Design review: a minibinder against a DUF7768 domain-containing protein

The target was a DUF7768 domain-containing protein from Candidatus Saccharibacteria.

Target sequence: MTQQPHRALAIKPADTVVFTAMSKKYFYMRFFVTKFALEQGVVPINPFTSFDYFLLDAVERDTVRRANNTLVARADELWVFGDIADGVRAEIVQAWQQHKTVRFFAFRDDKYIYEVEIGDLVYEDGVEALTNGGN

Starting binder: MRLREVFLEVKEALKDDPDKSFIATSQAKIVFDFVDYDATGLMSEETKQDYLDKSENAIKFLRRQGDEYLDALADAMLEEIEKYRQ

Folding the sequences together gives this model.
């Protein structure tokens, strides 16, 4: 009797894996960001869907941060959504040091995601602005 | 709990509007997860405050949509999280 391959295995894998970096203040947008990335034809890794937030109390301090930093290192690209928090800034610097493509996005009317340039970025209070390599 | 009853009514009312249905489900999930996590007894006070803040942002987002059903959901979500502030 000939076995047929599972239908899911006939679906070819996507090529590009993207870490979708975002401030925790946008936690309520995590699925919108993930949906947007899927619709753009990439495989999103979102830090707020990869690990349920209550794991922060179940594992040693920094374990989730270390895991997310590893996922940034393994992703093909970094896509950044909304205003720049400290942790997001660190992820941008890491991705640039690894010569990864970094793309920036903003939210319009609380729901439309559109691409912006580095000069358009808004930073959370106390976050040092990003500078290009010209300095 | 009243939040669950309201959510089911909102989901039925919005079943033919996939964008608003996605909004309702994605935002209500934040408070449902909070209640579930609190019930484990594992939530630290820091994590509890983070979830309350996340829930407040979700409620504000729902109210900005200008939809009577999403407003009703926001009201039920607020009612639920207020039990944890006292």

All structures and binding outcomes here were computed, and none was checked by experiment.

1. The first design swapped binder aspartate 19, which had no lasting target contact from helix 2, to glutamate. Carrying this swap, the binder was essentially unchanged in predicted binding from the starting sequence, which remained the template. The longer side chain only grazed target Lys111 and Tyr112, probably too lightly to matter.

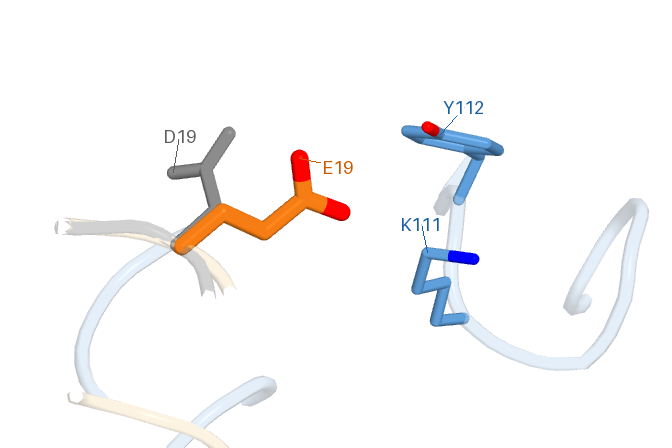
Aspartate 19 to glutamate, with the old side chain gray, the new one orange, and target Lys111 and Tyr112 blue. Here and below, any dashes link polar atoms that lie close in one sampled model; the discussion ignores those that don't recur across predictions.

2. Two swaps fell in binder helix 3: aspartate 50 to isoleucine and phenylalanine 61 to tyrosine. Asp50 had hydrogen-bonded to target Tyr53, and Phe61 had nestled among target Tyr28, Met29, Phe32 and Asp110. The variant was predicted to bind far worse than the template. It could not be placed reliably on the target, so neither swap could be singled out.

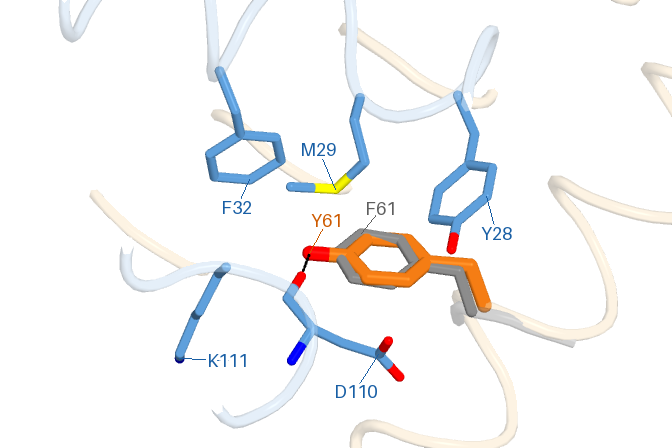
Phenylalanine 61 to tyrosine, with target Tyr28, Met29, Phe32, Asp110 and Lys111.

3. This design changed binder alanine 58 to glycine and leucine 78 to arginine. Ala58, in helix 3, had brushed target Tyr28, while Leu78, in helix 4, had no regular target partner. Grafting both onto the template improved its predicted grip, and the result became the template. Neither new residue added a contact, but binder Tyr51 reached target Phe27, binder Lys54 shifted from target Tyr53 to Lys24, and binder Asp50 stopped resting on that tyrosine. Helix 3 may have settled differently.

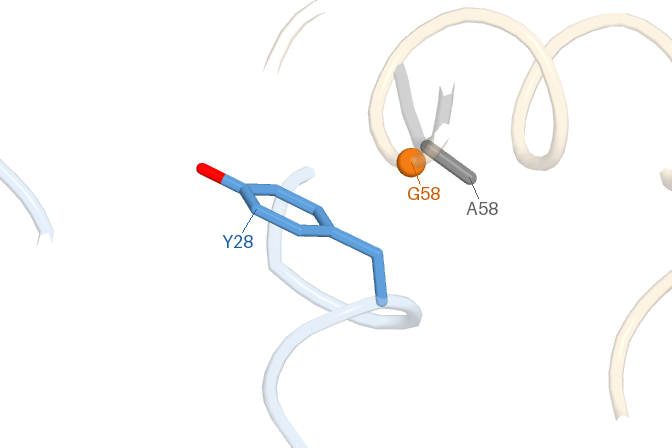
Alanine 58 to glycine, with target Tyr28.

4. The change was leucine 8 to aspartate, in binder helix 1 and outside the interface. The modelled hold on the target was tighter, and Asp8 joined the template. It made no consistent target contact either, so the contacts left the gain unexplained.

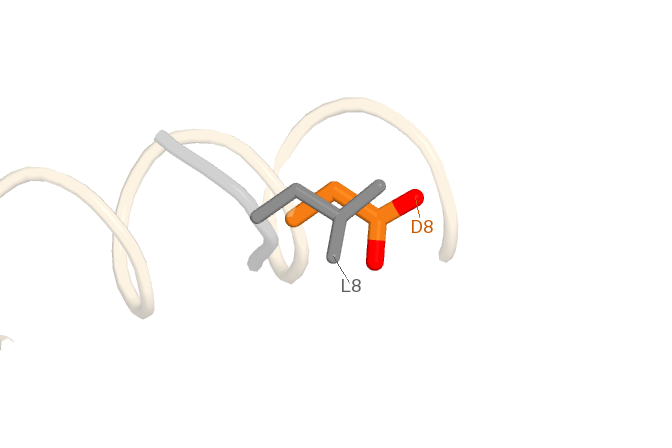
Leucine 8 to aspartate, with no target residue near enough to draw.

5. Binder phenylalanine 22, which lay against target Phe31, Phe32 and Lys35 from helix 2, went to tyrosine. In summary, the swap was a predicted setback and was dropped. Tyr22 kept the same neighbours, though farther away binder Tyr37 lost its hydrogen bond to target Asp52. The added hydroxyl probably suited this largely nonpolar patch poorly, since burying a polar group without a partner is costly.

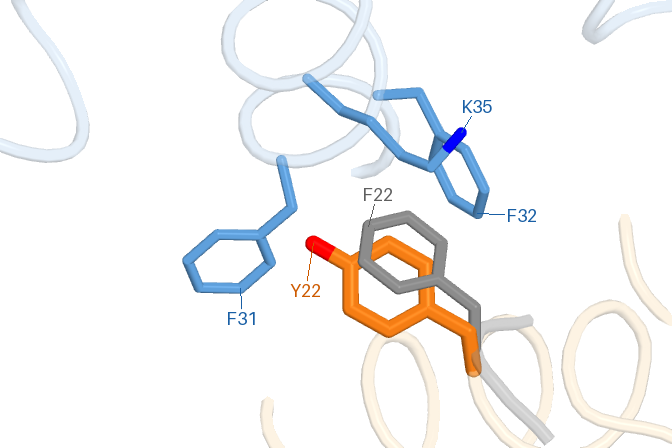
Phenylalanine 22 to tyrosine, with target Phe31, Phe32 and Lys35.

6. Also in helix 2, binder glutamine 27 went to tyrosine. The glutamine had leaned on target Tyr28 and hydrogen-bonded to its backbone. Carrying Tyr27, the binder was severely impaired in predicted binding, and the template stood. The hydrogen bond survived and the ring reached target Phe32, but binder Phe61 lost touch with target Met29. The bulky ring may have crowded the patch that Phe61 occupied.

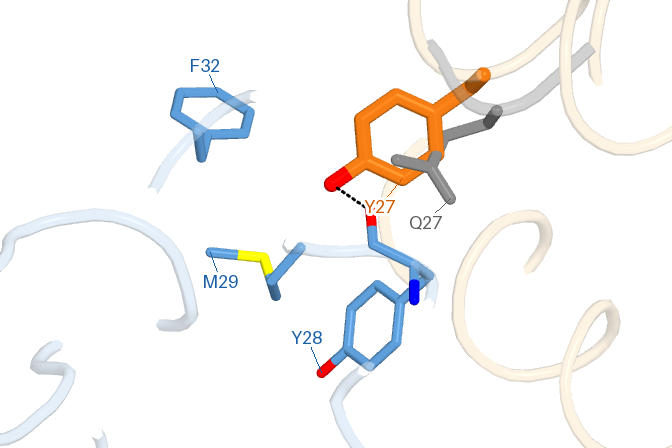
Glutamine 27 to tyrosine, with target Tyr28, Met29 and Phe32.

7. This design took binder tyrosine 37 to glutamate and glycine 58 to valine. Tyr37, in helix 2, had hydrogen-bonded to target Asp52 and rested against target Phe54, while Gly58 had skimmed target Tyr28. The variant was expected to bind far worse and was set aside. No dependable bound arrangement emerged. Repulsion from target Asp52 and crowding at Tyr28 were both plausible, but could not be separated.

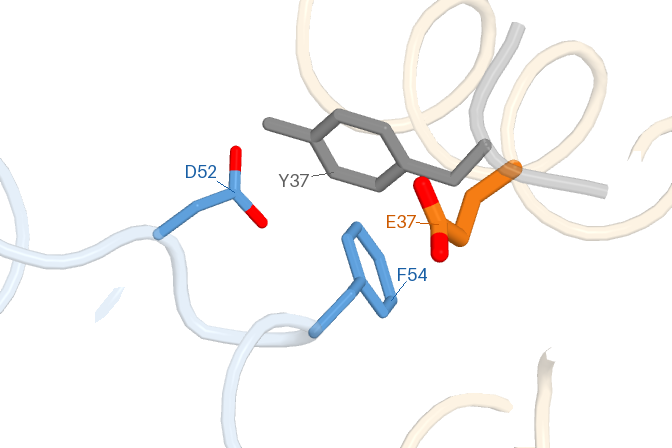
Tyrosine 37 to glutamate, with target Asp52 and Phe54.

8. In helix 3, binder aspartate 50 went to tyrosine and arginine 64 to glutamine. Asp50 had formed a salt bridge with target Lys24 and a hydrogen bond with target Tyr53, and Arg64 a salt bridge with target Asp110. Grafting the pair onto the template greatly loosened its computed grip, so neither was kept. Tyr50 lay against target Lys24, Phe27 and Tyr53 and bonded to the Lys24 backbone, while Gln64 scarcely reached Asp110. The extra packing apparently could not replace two charge pairs.

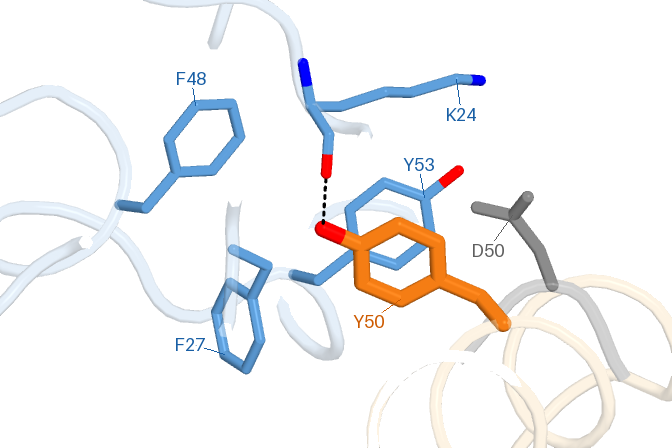
Aspartate 50 to tyrosine, with target Lys24, Phe27, Phe48 and Tyr53.

9. The change was lysine 54 to proline in binder helix 3, where the lysine had lain against target Lys24 and Lys25, close to the like charge of Lys24. The predicted hold was looser than the template's. Pro54 touched only target Phe27, and binder Tyr37 let go of target Asp52. Proline lacks the backbone hydrogen that a helix needs, and distortion probably outweighed any relief from repulsion.

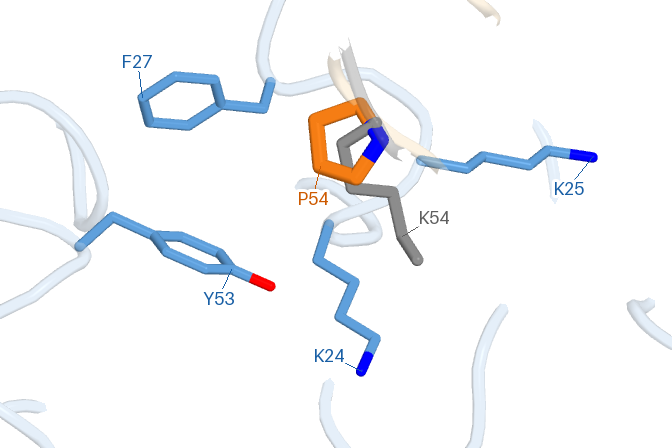
Lysine 54 to proline, with target Lys24, Lys25, Phe27 and Tyr53.

10. Binder serine 44, in the loop before helix 3, went to lysine. Both its backbone and its hydroxyl had hydrogen-bonded to target Asp57. The swap amounted to a predicted setback and was discarded. Lys44 kept the backbone bond and lay along Asp57 without forming a salt bridge, suggesting that a short, well-placed hydroxyl was worth more here than an opposite charge.

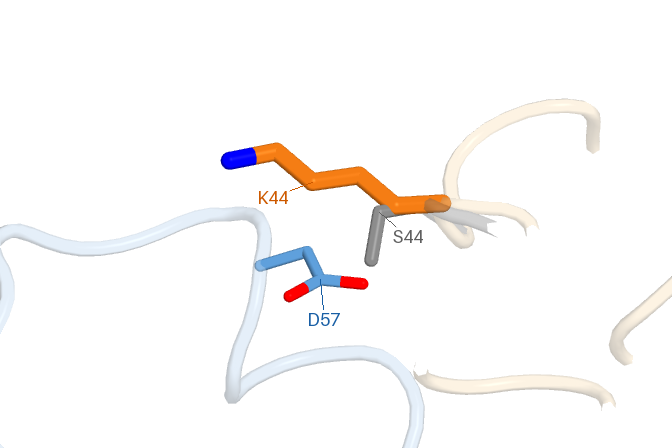
Serine 44 to lysine, with target Asp57.

11. This design changed binder tyrosine 37 to phenylalanine and aspartate 50 to threonine. Tyr37 had bonded to target Asp52, and Asp50 to target Lys24 and Tyr53. Carrying both swaps, the binder was heavily impaired in modelled binding relative to the template. Phe37 still sat against target Asp52 and Phe54, and Thr50 against target Tyr53, but all three polar links were gone. Their loss was the likely cause, despite a new hydrogen bond from binder Tyr51 to target Asp52.

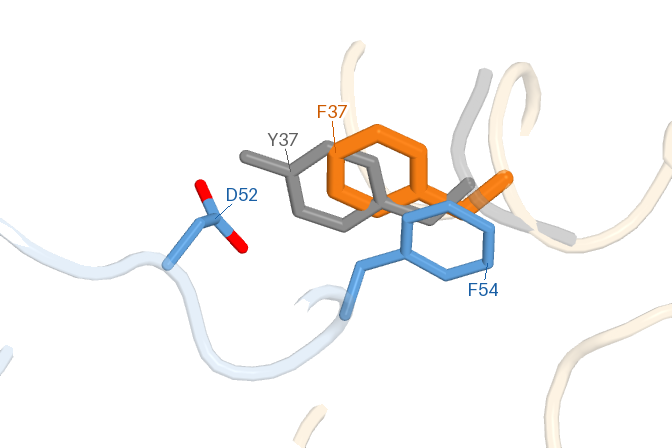
Tyrosine 37 to phenylalanine, with target Asp52 and Phe54.

12. Binder lysine 54, still beside target Lys24 and Lys25, went to phenylalanine. The variant was predicted to bind far better and became the template. The ring fitted against target Lys24, Phe27 and Tyr53, and binder Thr47 and Asp50 also closed onto that tyrosine, although binder Tyr51 left target Phe27. The swap probably removed a charge repulsion and filled an aromatic patch while preserving the helix.

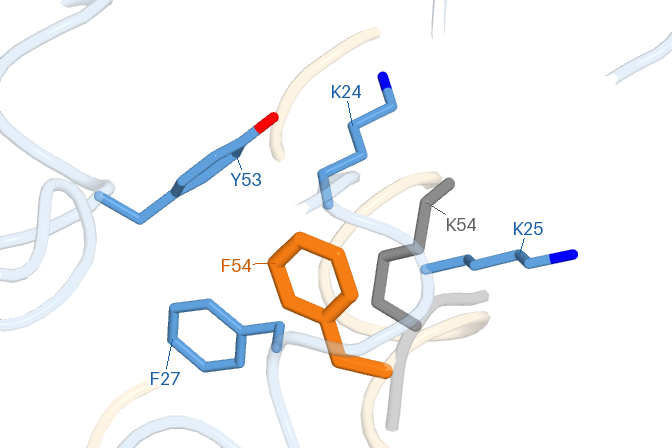
Lysine 54 to phenylalanine, with target Lys24, Lys25, Phe27 and Tyr53.

13. Binder glutamine 65 went to asparagine and arginine 78 back to leucine. Gln65, in helix 3, had only brushed target Lys111, and Arg78 had no persistent target contact. Grafting these onto the template left its predicted grip about the same, and neither was adopted. The new residues were just as peripheral. This hinted that Gly58 had mattered more than Arg78 in design 3, though neither was tested alone.

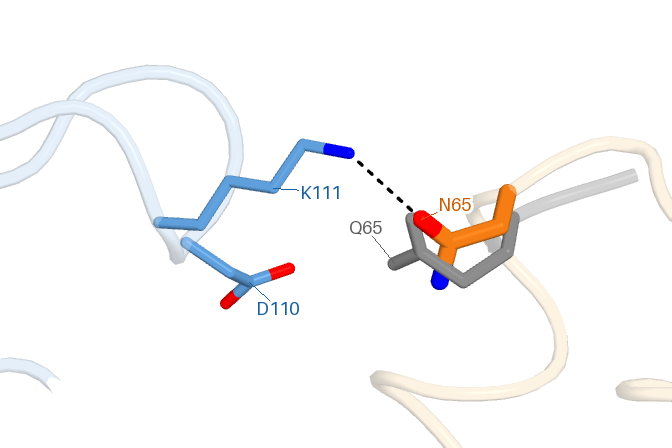
Glutamine 65 to asparagine, with target Asp110 and Lys111.

14. The change was binder glycine 58, in glancing contact with target Tyr28, to leucine. The computed hold was looser, so the template kept glycine. Leu58 pressed against Tyr28, and binder Asp33 came near the like charge of target Asp52. A large side chain here may have kept helix 3 from seating closely, consistent with the results of the designs that introduced glycine and valine.

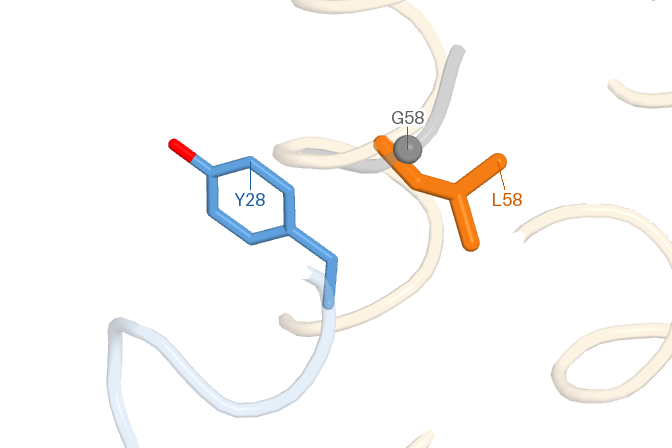
Glycine 58 to leucine, with target Tyr28.

15. Binder glutamine 65, just within reach of target Lys111, went to arginine. In summary, this was a neutral change in the prediction, and the template stood. Arg65 skirted target Asp109, Asp110 and Lys111 without a salt bridge, presumably too loosely for its charge to help.

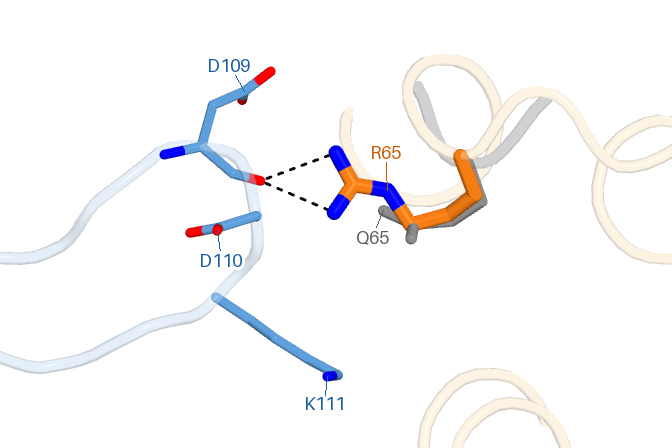
Glutamine 65 to arginine, with target Asp109, Asp110 and Lys111.

16. Binder phenylalanines 22 and 54 both went to isoleucine. The first had contacted target Phe31, Phe32 and Lys35, and the second target Lys24, Phe27 and Tyr53. Carrying the pair, the binder was impaired in predicted binding relative to the template. Ile22 lost target Phe31, and Ile54 retained only target Phe27. The smaller, branched side chains seemed unable to span these patches, though each one's share of the loss was unknown.

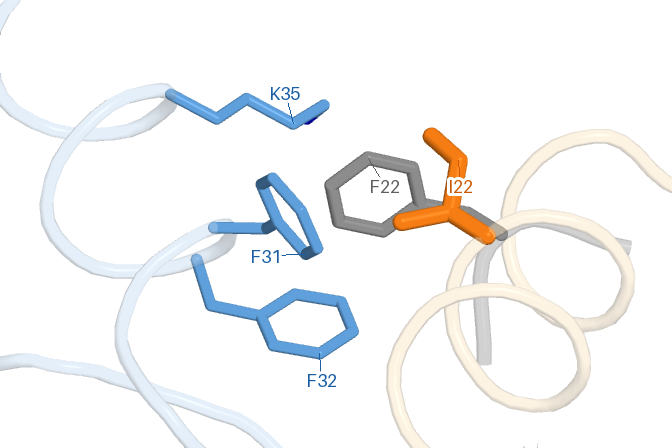
Phenylalanine 22 to isoleucine, with target Phe31, Phe32 and Lys35.

17. Binder methionine 43, a loop residue that had grazed target Phe54 and Asp57, went to aspartate. The variant was expected to bind about as well as the template and was not retained. Asp43 made no lasting target contact, suggesting that the methionine had contributed little.

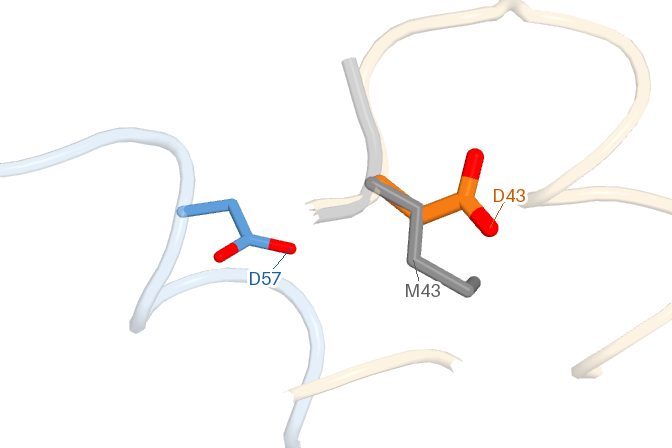
Methionine 43 to aspartate, with target Asp57.

18. This design took binder isoleucine 23 to lysine and methionine 43 to asparagine. Ile23, in helix 2, had rested on target Phe32 and Lys111, while Met43 had lightly met target Phe54 and Asp57. Grafting both onto the template left its modelled grip essentially unchanged, and neither was kept. Lys23 still lay on target Phe32, Asn43 skimmed target Asp57, and binder Phe61 lost target Lys111. The lysine's hydrocarbon stem probably stood in for isoleucine.

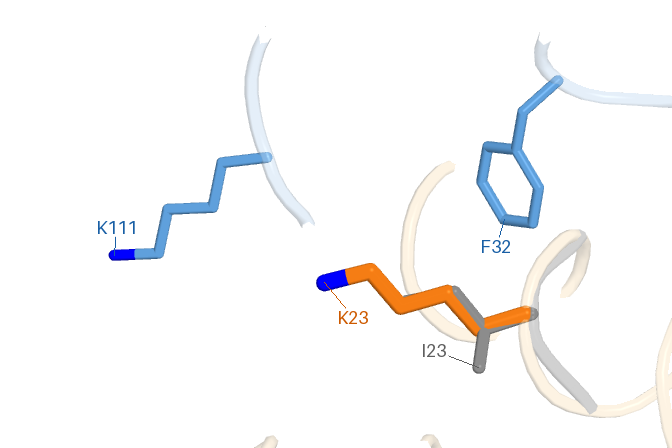
Isoleucine 23 to lysine, with target Phe32 and Lys111.

19. The changes were binder glutamine 27 to leucine and threonine 47 to arginine. Gln27 had bonded to the backbone of target Tyr28, while Thr47, in helix 3, had bonded to target Asp57 and touched target Tyr53. The predicted hold was neither tighter nor looser, and the template stood. Leu27 lost the hydrogen bond but lay against target Tyr28 and Phe32. Arg47 formed a salt bridge with target Asp57 and contacted target Tyr53 and Leu56. Both swaps may have been tolerated, or their effects may have cancelled.

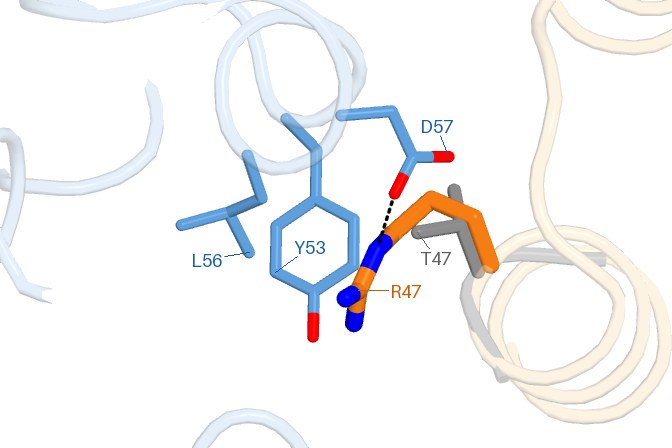
Threonine 47 to arginine, with target Tyr53, Leu56 and Asp57.

The best overall was design 12, which combined leucine 8 to aspartate, lysine 54 to phenylalanine, alanine 58 to glycine and leucine 78 to arginine. Its interface was modelled with confidence, and its predicted binding was far better than that of the starting binder.

Final binder: MRLREVFDEVKEALKDDPDKSFIATSQAKIVFDFVDYDATGLMSEETKQDYLDFSENGIKFLRRQGDEYLDALADAMREEIEKYRQ

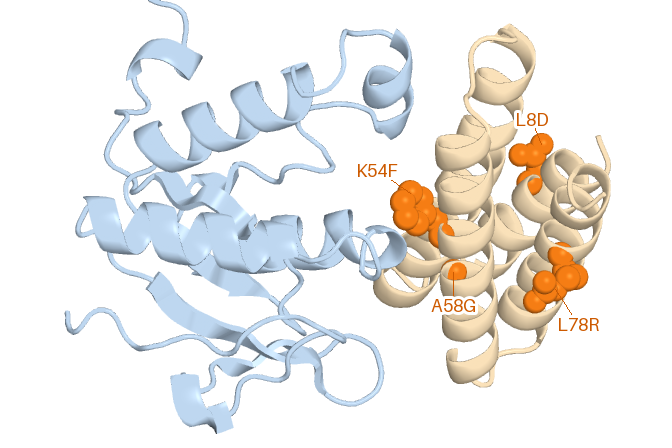
The final complex, with the target pale blue, the binder pale orange and side chains that differ from the start as orange spheres.

The predictions favored a binder that met the target's aromatic surface with phenylalanines. The clearest case was binder Phe54, against target Lys24, Phe27 and Tyr53. Binder Phe22 covered target Phe31 and Phe32 and was preferred to tyrosine, while binder Phe61, never varied alone, covered target Tyr28, Met29 and Phe32. Glycine was favored at binder position 58, probably leaving room for target Tyr28.

Around this core, the predictions favored keeping the polar pairs: binder Tyr37 with target Asp52, binder Ser44 with target Asp57, binder Asp50 with target Lys24 and Tyr53, and binder Arg64 with target Asp110. Of these, only Ser44 was tested in isolation. Binder positions 19, 23, 43 and 65 tolerated the swaps tried, and Asp8 helped for no visible reason. On the binder, the predictions disfavored lysine or proline at 54, tyrosine at 27, bulk at 58, and designs that traded several polar links for packing.